# Reshaping a minibinder against an SRPBCC family protein

The binder covered a mixed surface on an SRPBCC family protein from Micrococcaceae: a helix with exposed hydrophobic side chains, the acidic loop leading into it, and neighboring strands bearing mostly polar groups.

Target sequence: MGANTAFTVTEQVYVPPARAWALLTDWAAAPAWMPDVSEMHAEGPLAVGQTIDFHSQGHDRSCTVSQLDVGRSITIASSQGDVQAYYRYELDGDGGATRLTLTADVVISEELAGMADQIRTAMAEADSGQLAGFKRFAEAAP

The starting design was a helical minibinder of 87 residues: SSELEKAIENLIKLVKRNPEGFIDFLVELFDYYGFNPAEYLKEQITDSESKEKLKKFLRIILKEMEKKSGVEKVYEKFKEVLEELEN

Predicted structure:
């Protein structure tokens, strides 16, 4: 686990990788499986540099696609103050199903070093269950 | 301690440098991640110098929050911490 890694989680999703990818990157469907997201959208086709806008916890927020290997991996980056978060999703085929891994790397400025572990722990507690939610959503989708 | 005093002084610098951006960050920590940095720092207090510095930070950030809408939840929680430190 890297020095900035808040968590890494893996789920076995019993749908083919192309289906899992389509569902994972269907931003409009995100409220069905992401905690506390009521709306999510992006303009145009999926691309590095694309801004994804969403509404969460009463606030309009955004993140950016920072890395993309279509059908295999996508990294979503967000920056708020002196914290930069990188959520990397990786899909591997596994006997007709998908092994989906999420790694959250959280870069925290020196000024916040005194609470960096607590910030990473809070982010892990909030988000490490995300893939279990995705699994339930994907396996139930038609 | 001198580490805690430095950490709090760094927070004071962050809020003075960019109060709106720092408040947005605190709102995210609290509303989305459930982390209250004021409560965390209060729990670490072991000396009067750190206590007075935390009170200073809280007075600054609460004053800045009064200029914004949509921050009522984090404002009230930070205000509670300041009131506990003053009593």

All structures and outcomes here were computed, so they describe predicted interface quality, untested by experiment. Each step made substitutions in the best binder so far, the current lead.

## 1. Leu11→Thr/Leu14→Phe/Tyr32→Arg

Leu11→Thr/Leu14→Phe/Tyr32→Arg was predicted to be strongly deleterious. The two helix 1 leucines had covered the target's Glu111, Leu112 and Met115, while Tyr32 on helix 2 lay against target Arg61 and hydrogen-bonded to Asp127. An arginine beside Arg61 might be repelled, but the variant could not be placed reliably, leaving the cause open.

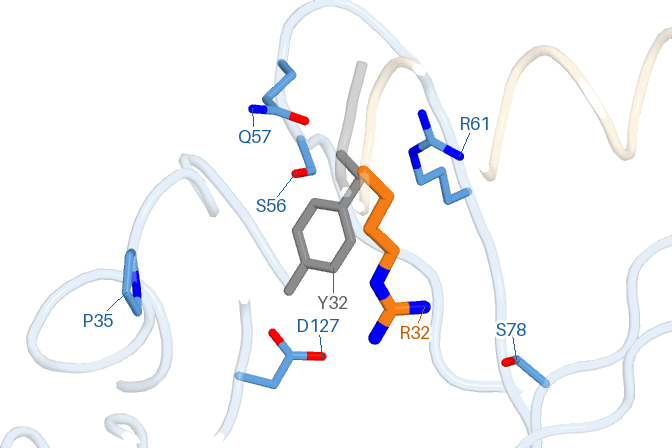
Tyr32→Arg near target Arg61 and Asp127, with the old side chain gray, the new one orange and target residues blue. In every panel, a dashed line is a polar contact in that particular model; the description keeps to bonds found in a majority of the models.

## 2. Glu28→Ile/Tyr32→Asn

The helix 2 pair Glu28→Ile/Tyr32→Asn was predicted to be strongly beneficial and became the current lead. Ile28 gave up a salt bridge to target Arg61 but lay against His59, Arg61 and Gln80. Asn32 hydrogen-bonded to target Ser56 instead of Asp127. These strands may prefer a nonpolar cover beside a compact polar group, though neither substitution was tested alone.

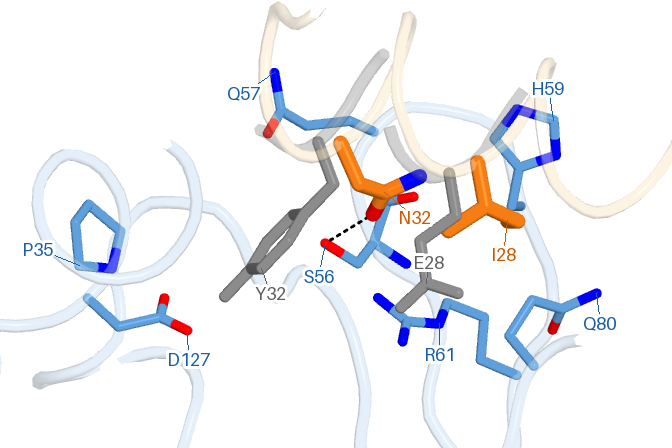
Glu28→Ile/Tyr32→Asn with target Ser56, His59, Arg61 and Gln80.

## 3. Phe25→Tyr/Phe35→Arg

A strongly deleterious effect was predicted for Phe25→Tyr/Phe35→Arg. Phe25 on helix 2 had touched target Gln80, Val83 and Leu112, and Phe35 in the following loop had covered target Met115, Gln118 and Ile119. No dependable binding mode emerged; perhaps these largely greasy patches could not accommodate the added polar groups.

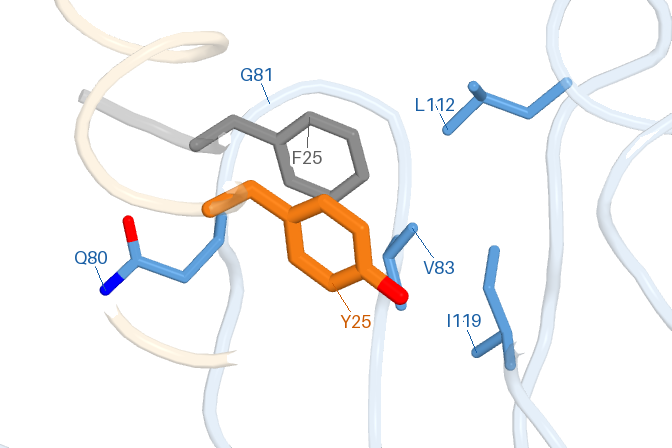
Phe25→Tyr among target Gln80, Val83 and Leu112.

## 4. Asn10→Leu/Leu29→Ile

Asn10→Leu/Leu29→Ile was predicted to be highly deleterious. On helix 1, Leu10 added target Leu112 to the existing Glu111 contact, and on helix 2, Ile29 still met target Ile119. However, the binder's Ile28 left His59 and its Asn32 lost the bond to Ser56. The β-branched isoleucine at 29 may have changed how helix 2 sat.

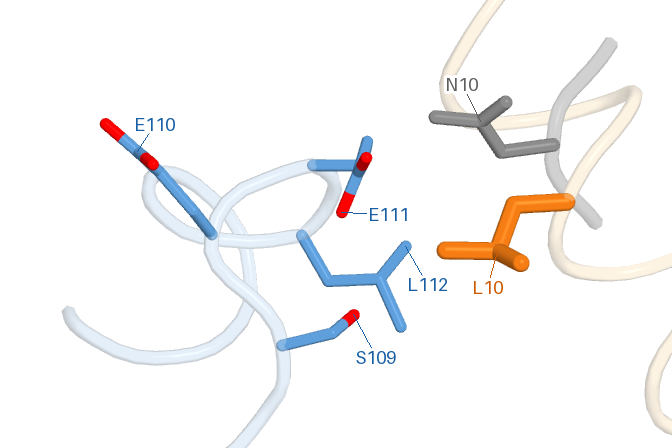
Asn10→Leu beside target Glu111 and Leu112.

## 5. Ala7→Ser/Phe25→Leu/Lys73→Arg

Predicted to be beneficial, Ala7→Ser/Phe25→Leu/Lys73→Arg was carried forward. Leu25 kept target Gln80 and Val83 but no longer reached Leu112. Binder position 7 still only grazed target Gly114, and position 73 on helix 5 made no lasting contact. The contacts do not explain the gain.

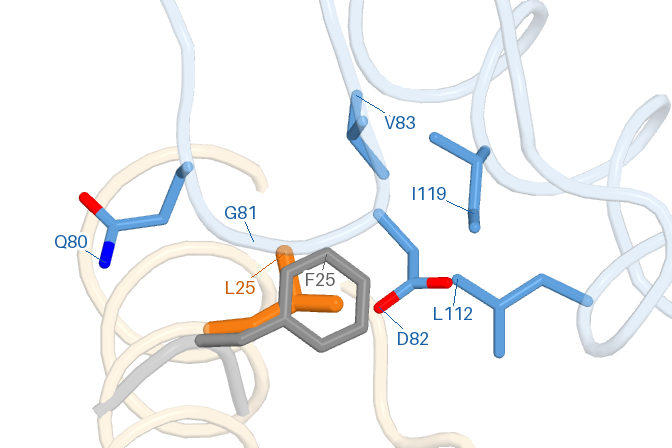
Phe25→Leu with target Gln80, Val83 and Leu112.

## 6. Leu11→Met/Leu25→Val/Phe35→Asn

For Leu11→Met/Leu25→Val/Phe35→Asn, the prediction was strongly deleterious. Met11 lost target Met115, and Asn35 merely brushed Ala122. The binder shifted, taking position 25 from target Gln80 and Val83 over to Met115 and Ile119. Shrinking two hydrophobic side chains together probably loosened the original seating.

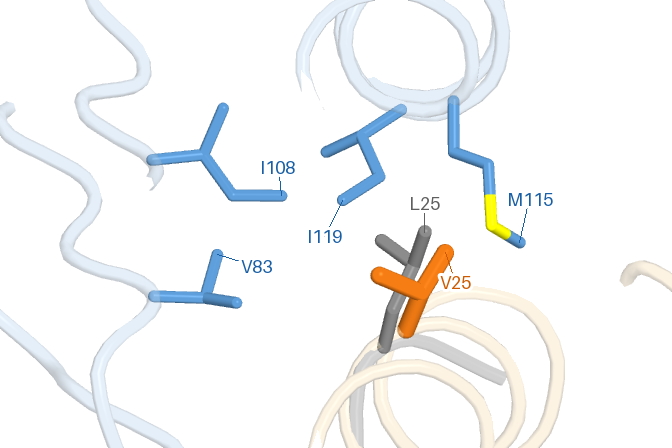
Leu25→Val near target Val83, Met115 and Ile119, with the old binder superimposed on the new pose.

## 7. Leu14→Met/Tyr33→Trp

Leu14→Met/Tyr33→Trp was predicted to be deleterious. Met14 added target Asp82. Trp33 on helix 2 spread onto target Val83, Ala85 and Ile119, and hydrogen-bonded to Asp127 in place of Arg61. Meanwhile, binder Ile28 lost His59 and Arg61, suggesting that the extra bulk came at the expense of packing on that strand.

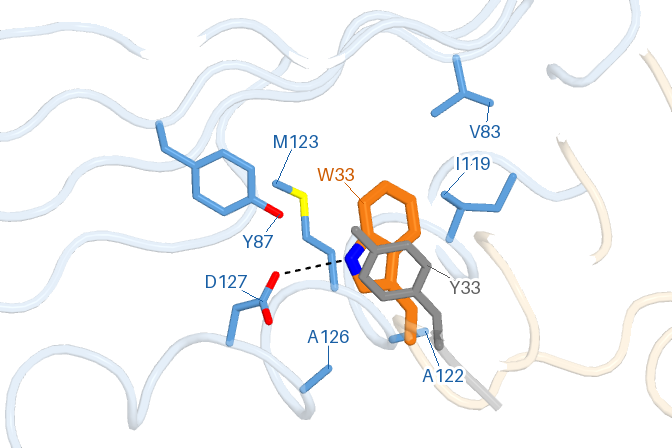
Tyr33→Trp among target Val83, Ile119, Met123 and Asp127.

## 8. Leu11→Gln/Leu25→Arg

Together, Leu11→Gln/Leu25→Arg were predicted to be severely deleterious. The leucines had covered target Met115, Gln80 and Val83, and without them no convincing complex was found. Burying an amide and a charge against nonpolar side chains would plausibly be costly.

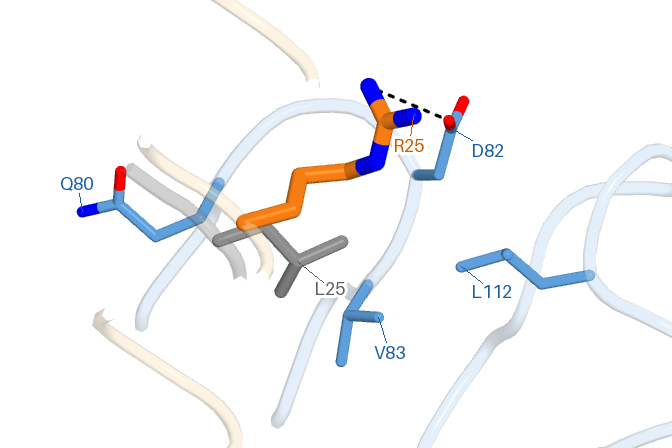
Leu25→Arg near target Gln80, Asp82 and Val83.

## 9. Asn32→Gln/Phe35→Leu

The conservative pair Asn32→Gln/Phe35→Leu was predicted to be deleterious. Gln32 preserved the current lead's hydrogen bonds to target Ser56 and Arg61 and added one to the Ser56 backbone. Leu35, however, lost target Met115, as did the binder's Tyr40. Thinner coverage of the target helix seems the likelier cause.

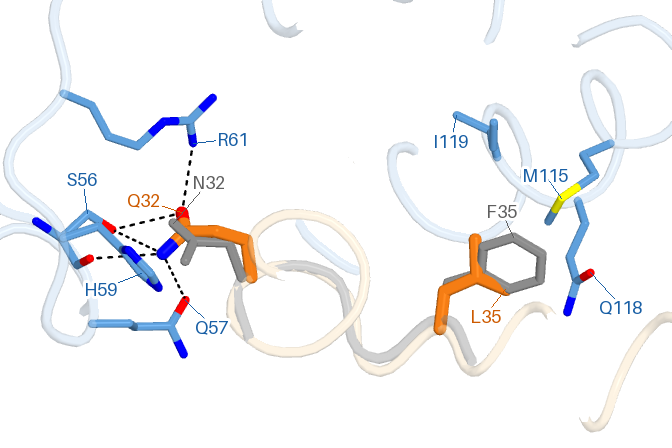
Asn32→Gln/Phe35→Leu with target Ser56, Arg61, Met115 and Ile119.

## 10. Ser7→Tyr/Ile28→Leu

A deleterious outcome was predicted for Ser7→Tyr/Ile28→Leu. Tyr7 reached from helix 1 to target Leu112, Gly114 and Met115, hydrogen-bonding to the Leu112 backbone. Leu28 lost target His59, and binder Tyr33 lost its bond to Arg61. The new loop contacts apparently did not make up for the losses.

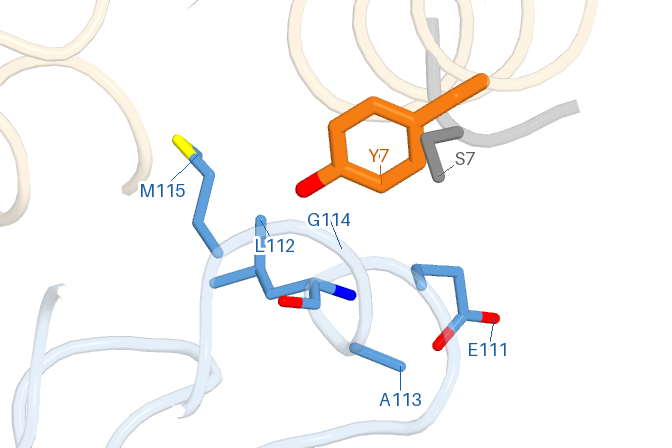
Ser7→Tyr beside target Leu112, Gly114 and Met115.

## 11. Leu25→Phe/Asn32→Tyr

Restoring two starting residues with Leu25→Phe/Asn32→Tyr was predicted to be strongly deleterious. Phe25 regained target Leu112, but Tyr32 rested on target Gln57 without the asparagine's bonds to Ser56 and Arg61. Binder Tyr33 also let go of Arg61. The ring at 32 was probably too large for this polar network.

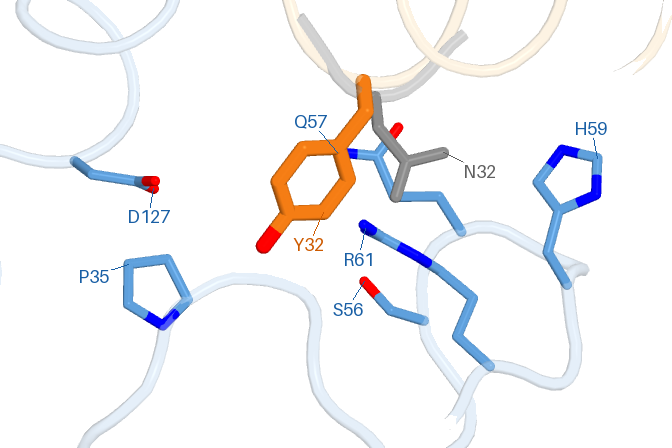
Asn32→Tyr near target Ser56, Gln57 and Arg61.

## 12. Gly21→Glu/Val27→Ala

Gly21→Glu/Val27→Ala, both on helix 2, was predicted to be beneficial and became the current lead. Where glycine had made no stable contact, Glu21 lay against target Gly81, albeit near the like-charged Asp82. Ala27 skimmed target His59 much as valine had, and binder Asn32 gained a bond to the Ser56 backbone. Both new residues favor helices more than their predecessors, which may have helped.

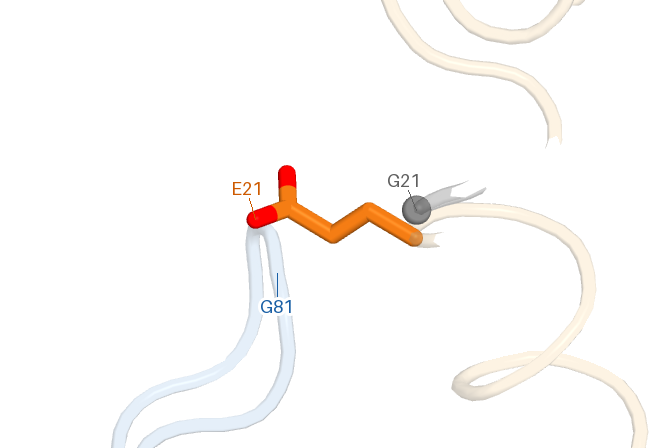
Gly21→Glu beside target Gly81.

## 13. Phe35→Trp/Tyr40→Glu

The prediction for Phe35→Trp/Tyr40→Glu was neutral. Trp35 kept the phenylalanine's partners and added target Ala122 and a hydrogen bond to Gln118. On binder helix 3, Glu40 kept Gln118, but both it and Pro37 lost target Met115. Gains and losses may have canceled.

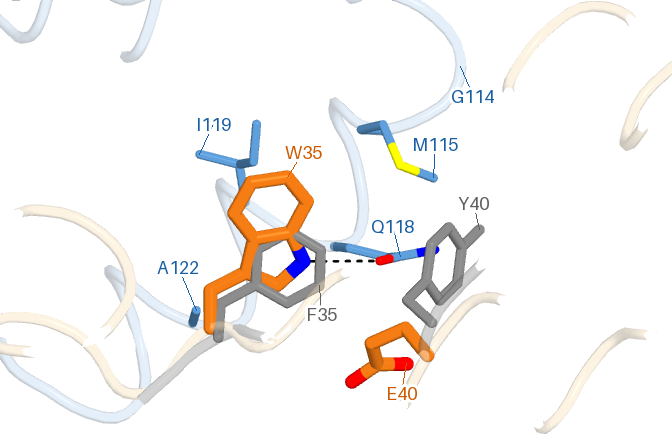
Phe35→Trp/Tyr40→Glu with target Met115, Gln118 and Ala122.

## 14. Leu11→Val/Leu25→Phe

Leu11→Val/Leu25→Phe was predicted to be neutral, so the current lead stood. The shorter Val11 scarcely reached target Met115, Phe25 picked up Leu112, and binder Arg17 lost its salt bridge to target Glu111. That phenylalanine was tolerated here points toward Tyr32 as the main problem in step 11.

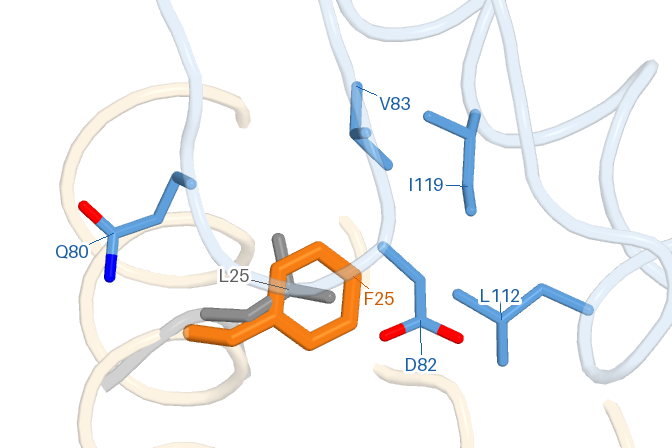
Leu25→Phe among target Gln80, Val83 and Leu112.

## 15. Asn10→Glu/Asp24→Glu/Tyr33→Gln

The triple substitution Asn10→Glu/Asp24→Glu/Tyr33→Gln was predicted to be deleterious. Glu24 made fuller contact with target Gln80, but Glu10 put a negative charge beside target Glu111. Gln33 kept target Ala122 and Met123 while losing Ala126 and the bond to Arg61. Either the repulsion or the missing ring could be responsible.

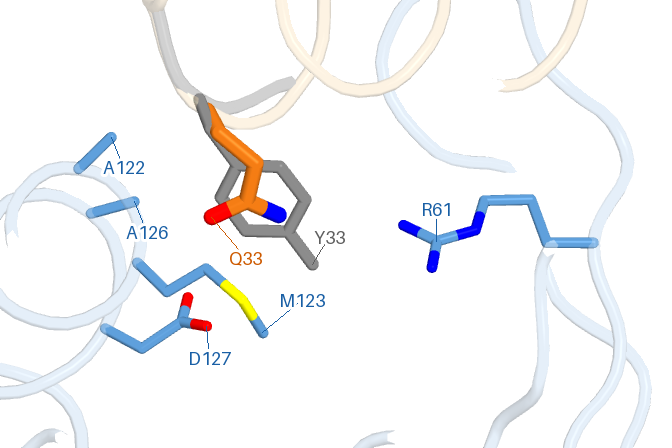
Tyr33→Gln near target Arg61, Ala122, Met123 and Ala126.

## 16. Leu25→Ala/Leu29→Ile

Leu25→Ala/Leu29→Ile was predicted to be strongly deleterious. Ala25 hardly reached target Gln80 and Val83. Although Ile29 added Val83 to its Ile119 contact, binder Ile28 came away from target His59 and Arg61. His59 was also lost in step 4, so Ile29 may have contributed alongside the gap left by alanine.

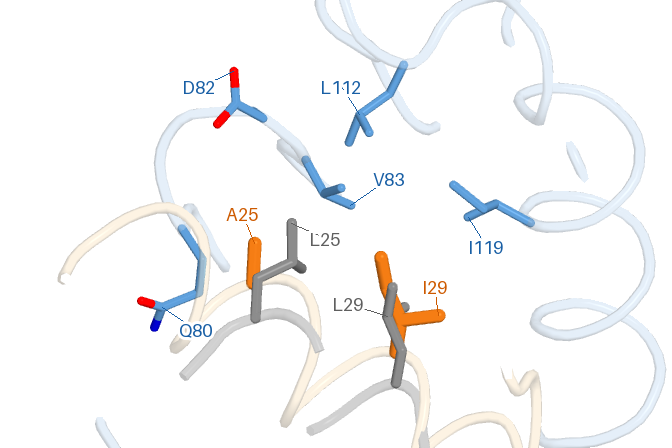
Leu25→Ala/Leu29→Ile with target Gln80, Val83 and Ile119.

## What this target wants from a binder

The best design came from step 12 and was predicted to be far better than the start. It carried Ala7→Ser/Gly21→Glu/Phe25→Leu/Val27→Ala/Glu28→Ile/Tyr32→Asn/Lys73→Arg, and its interface was modeled with confidence.

Final sequence: SSELEKSIENLIKLVKRNPEEFIDLLAILFDNYGFNPAEYLKEQITDSESKEKLKKFLRIILKEMEKKSGVERVYEKFKEVLEELEN

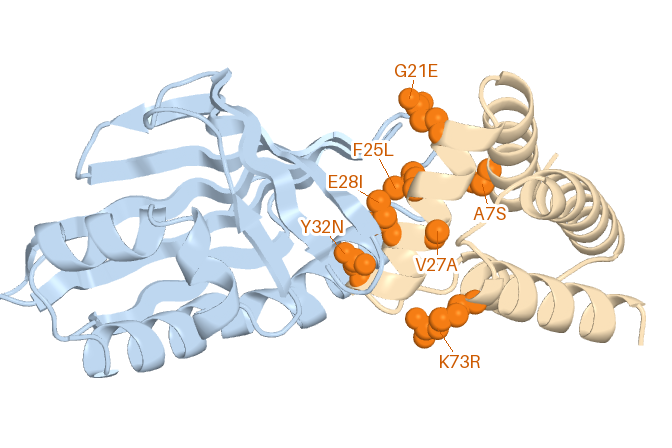
The final complex, with the target pale blue, the binder pale orange and the substituted side chains as orange spheres.

Because substitutions always came in groups, preferences at single positions are inferences. Against the target's strands, the predictions favor isoleucine at binder position 28, covering His59, Arg61 and Gln80, and a compact amide at 32, bonding to Ser56 and Arg61. Tyrosine at 33 links target Arg61 to the helix around Met123.

Over the target's hydrophobic patch of Val83, Leu112, Met115 and Ile119, they favor leucines at binder positions 11, 14 and 29, leucine or phenylalanine at 25, and an aromatic ring at 35. Helix-friendly residues appear to suit the peripheral positions 21 and 27.

The predictions disfavor polar side chains at binder positions 11, 25 and 35, small ones at 25, isoleucine at 29, tyrosine or arginine at 32, and possibly an acid at 10. Extra contacts elsewhere never brought a predicted gain when binder position 28 lost its hold on target His59.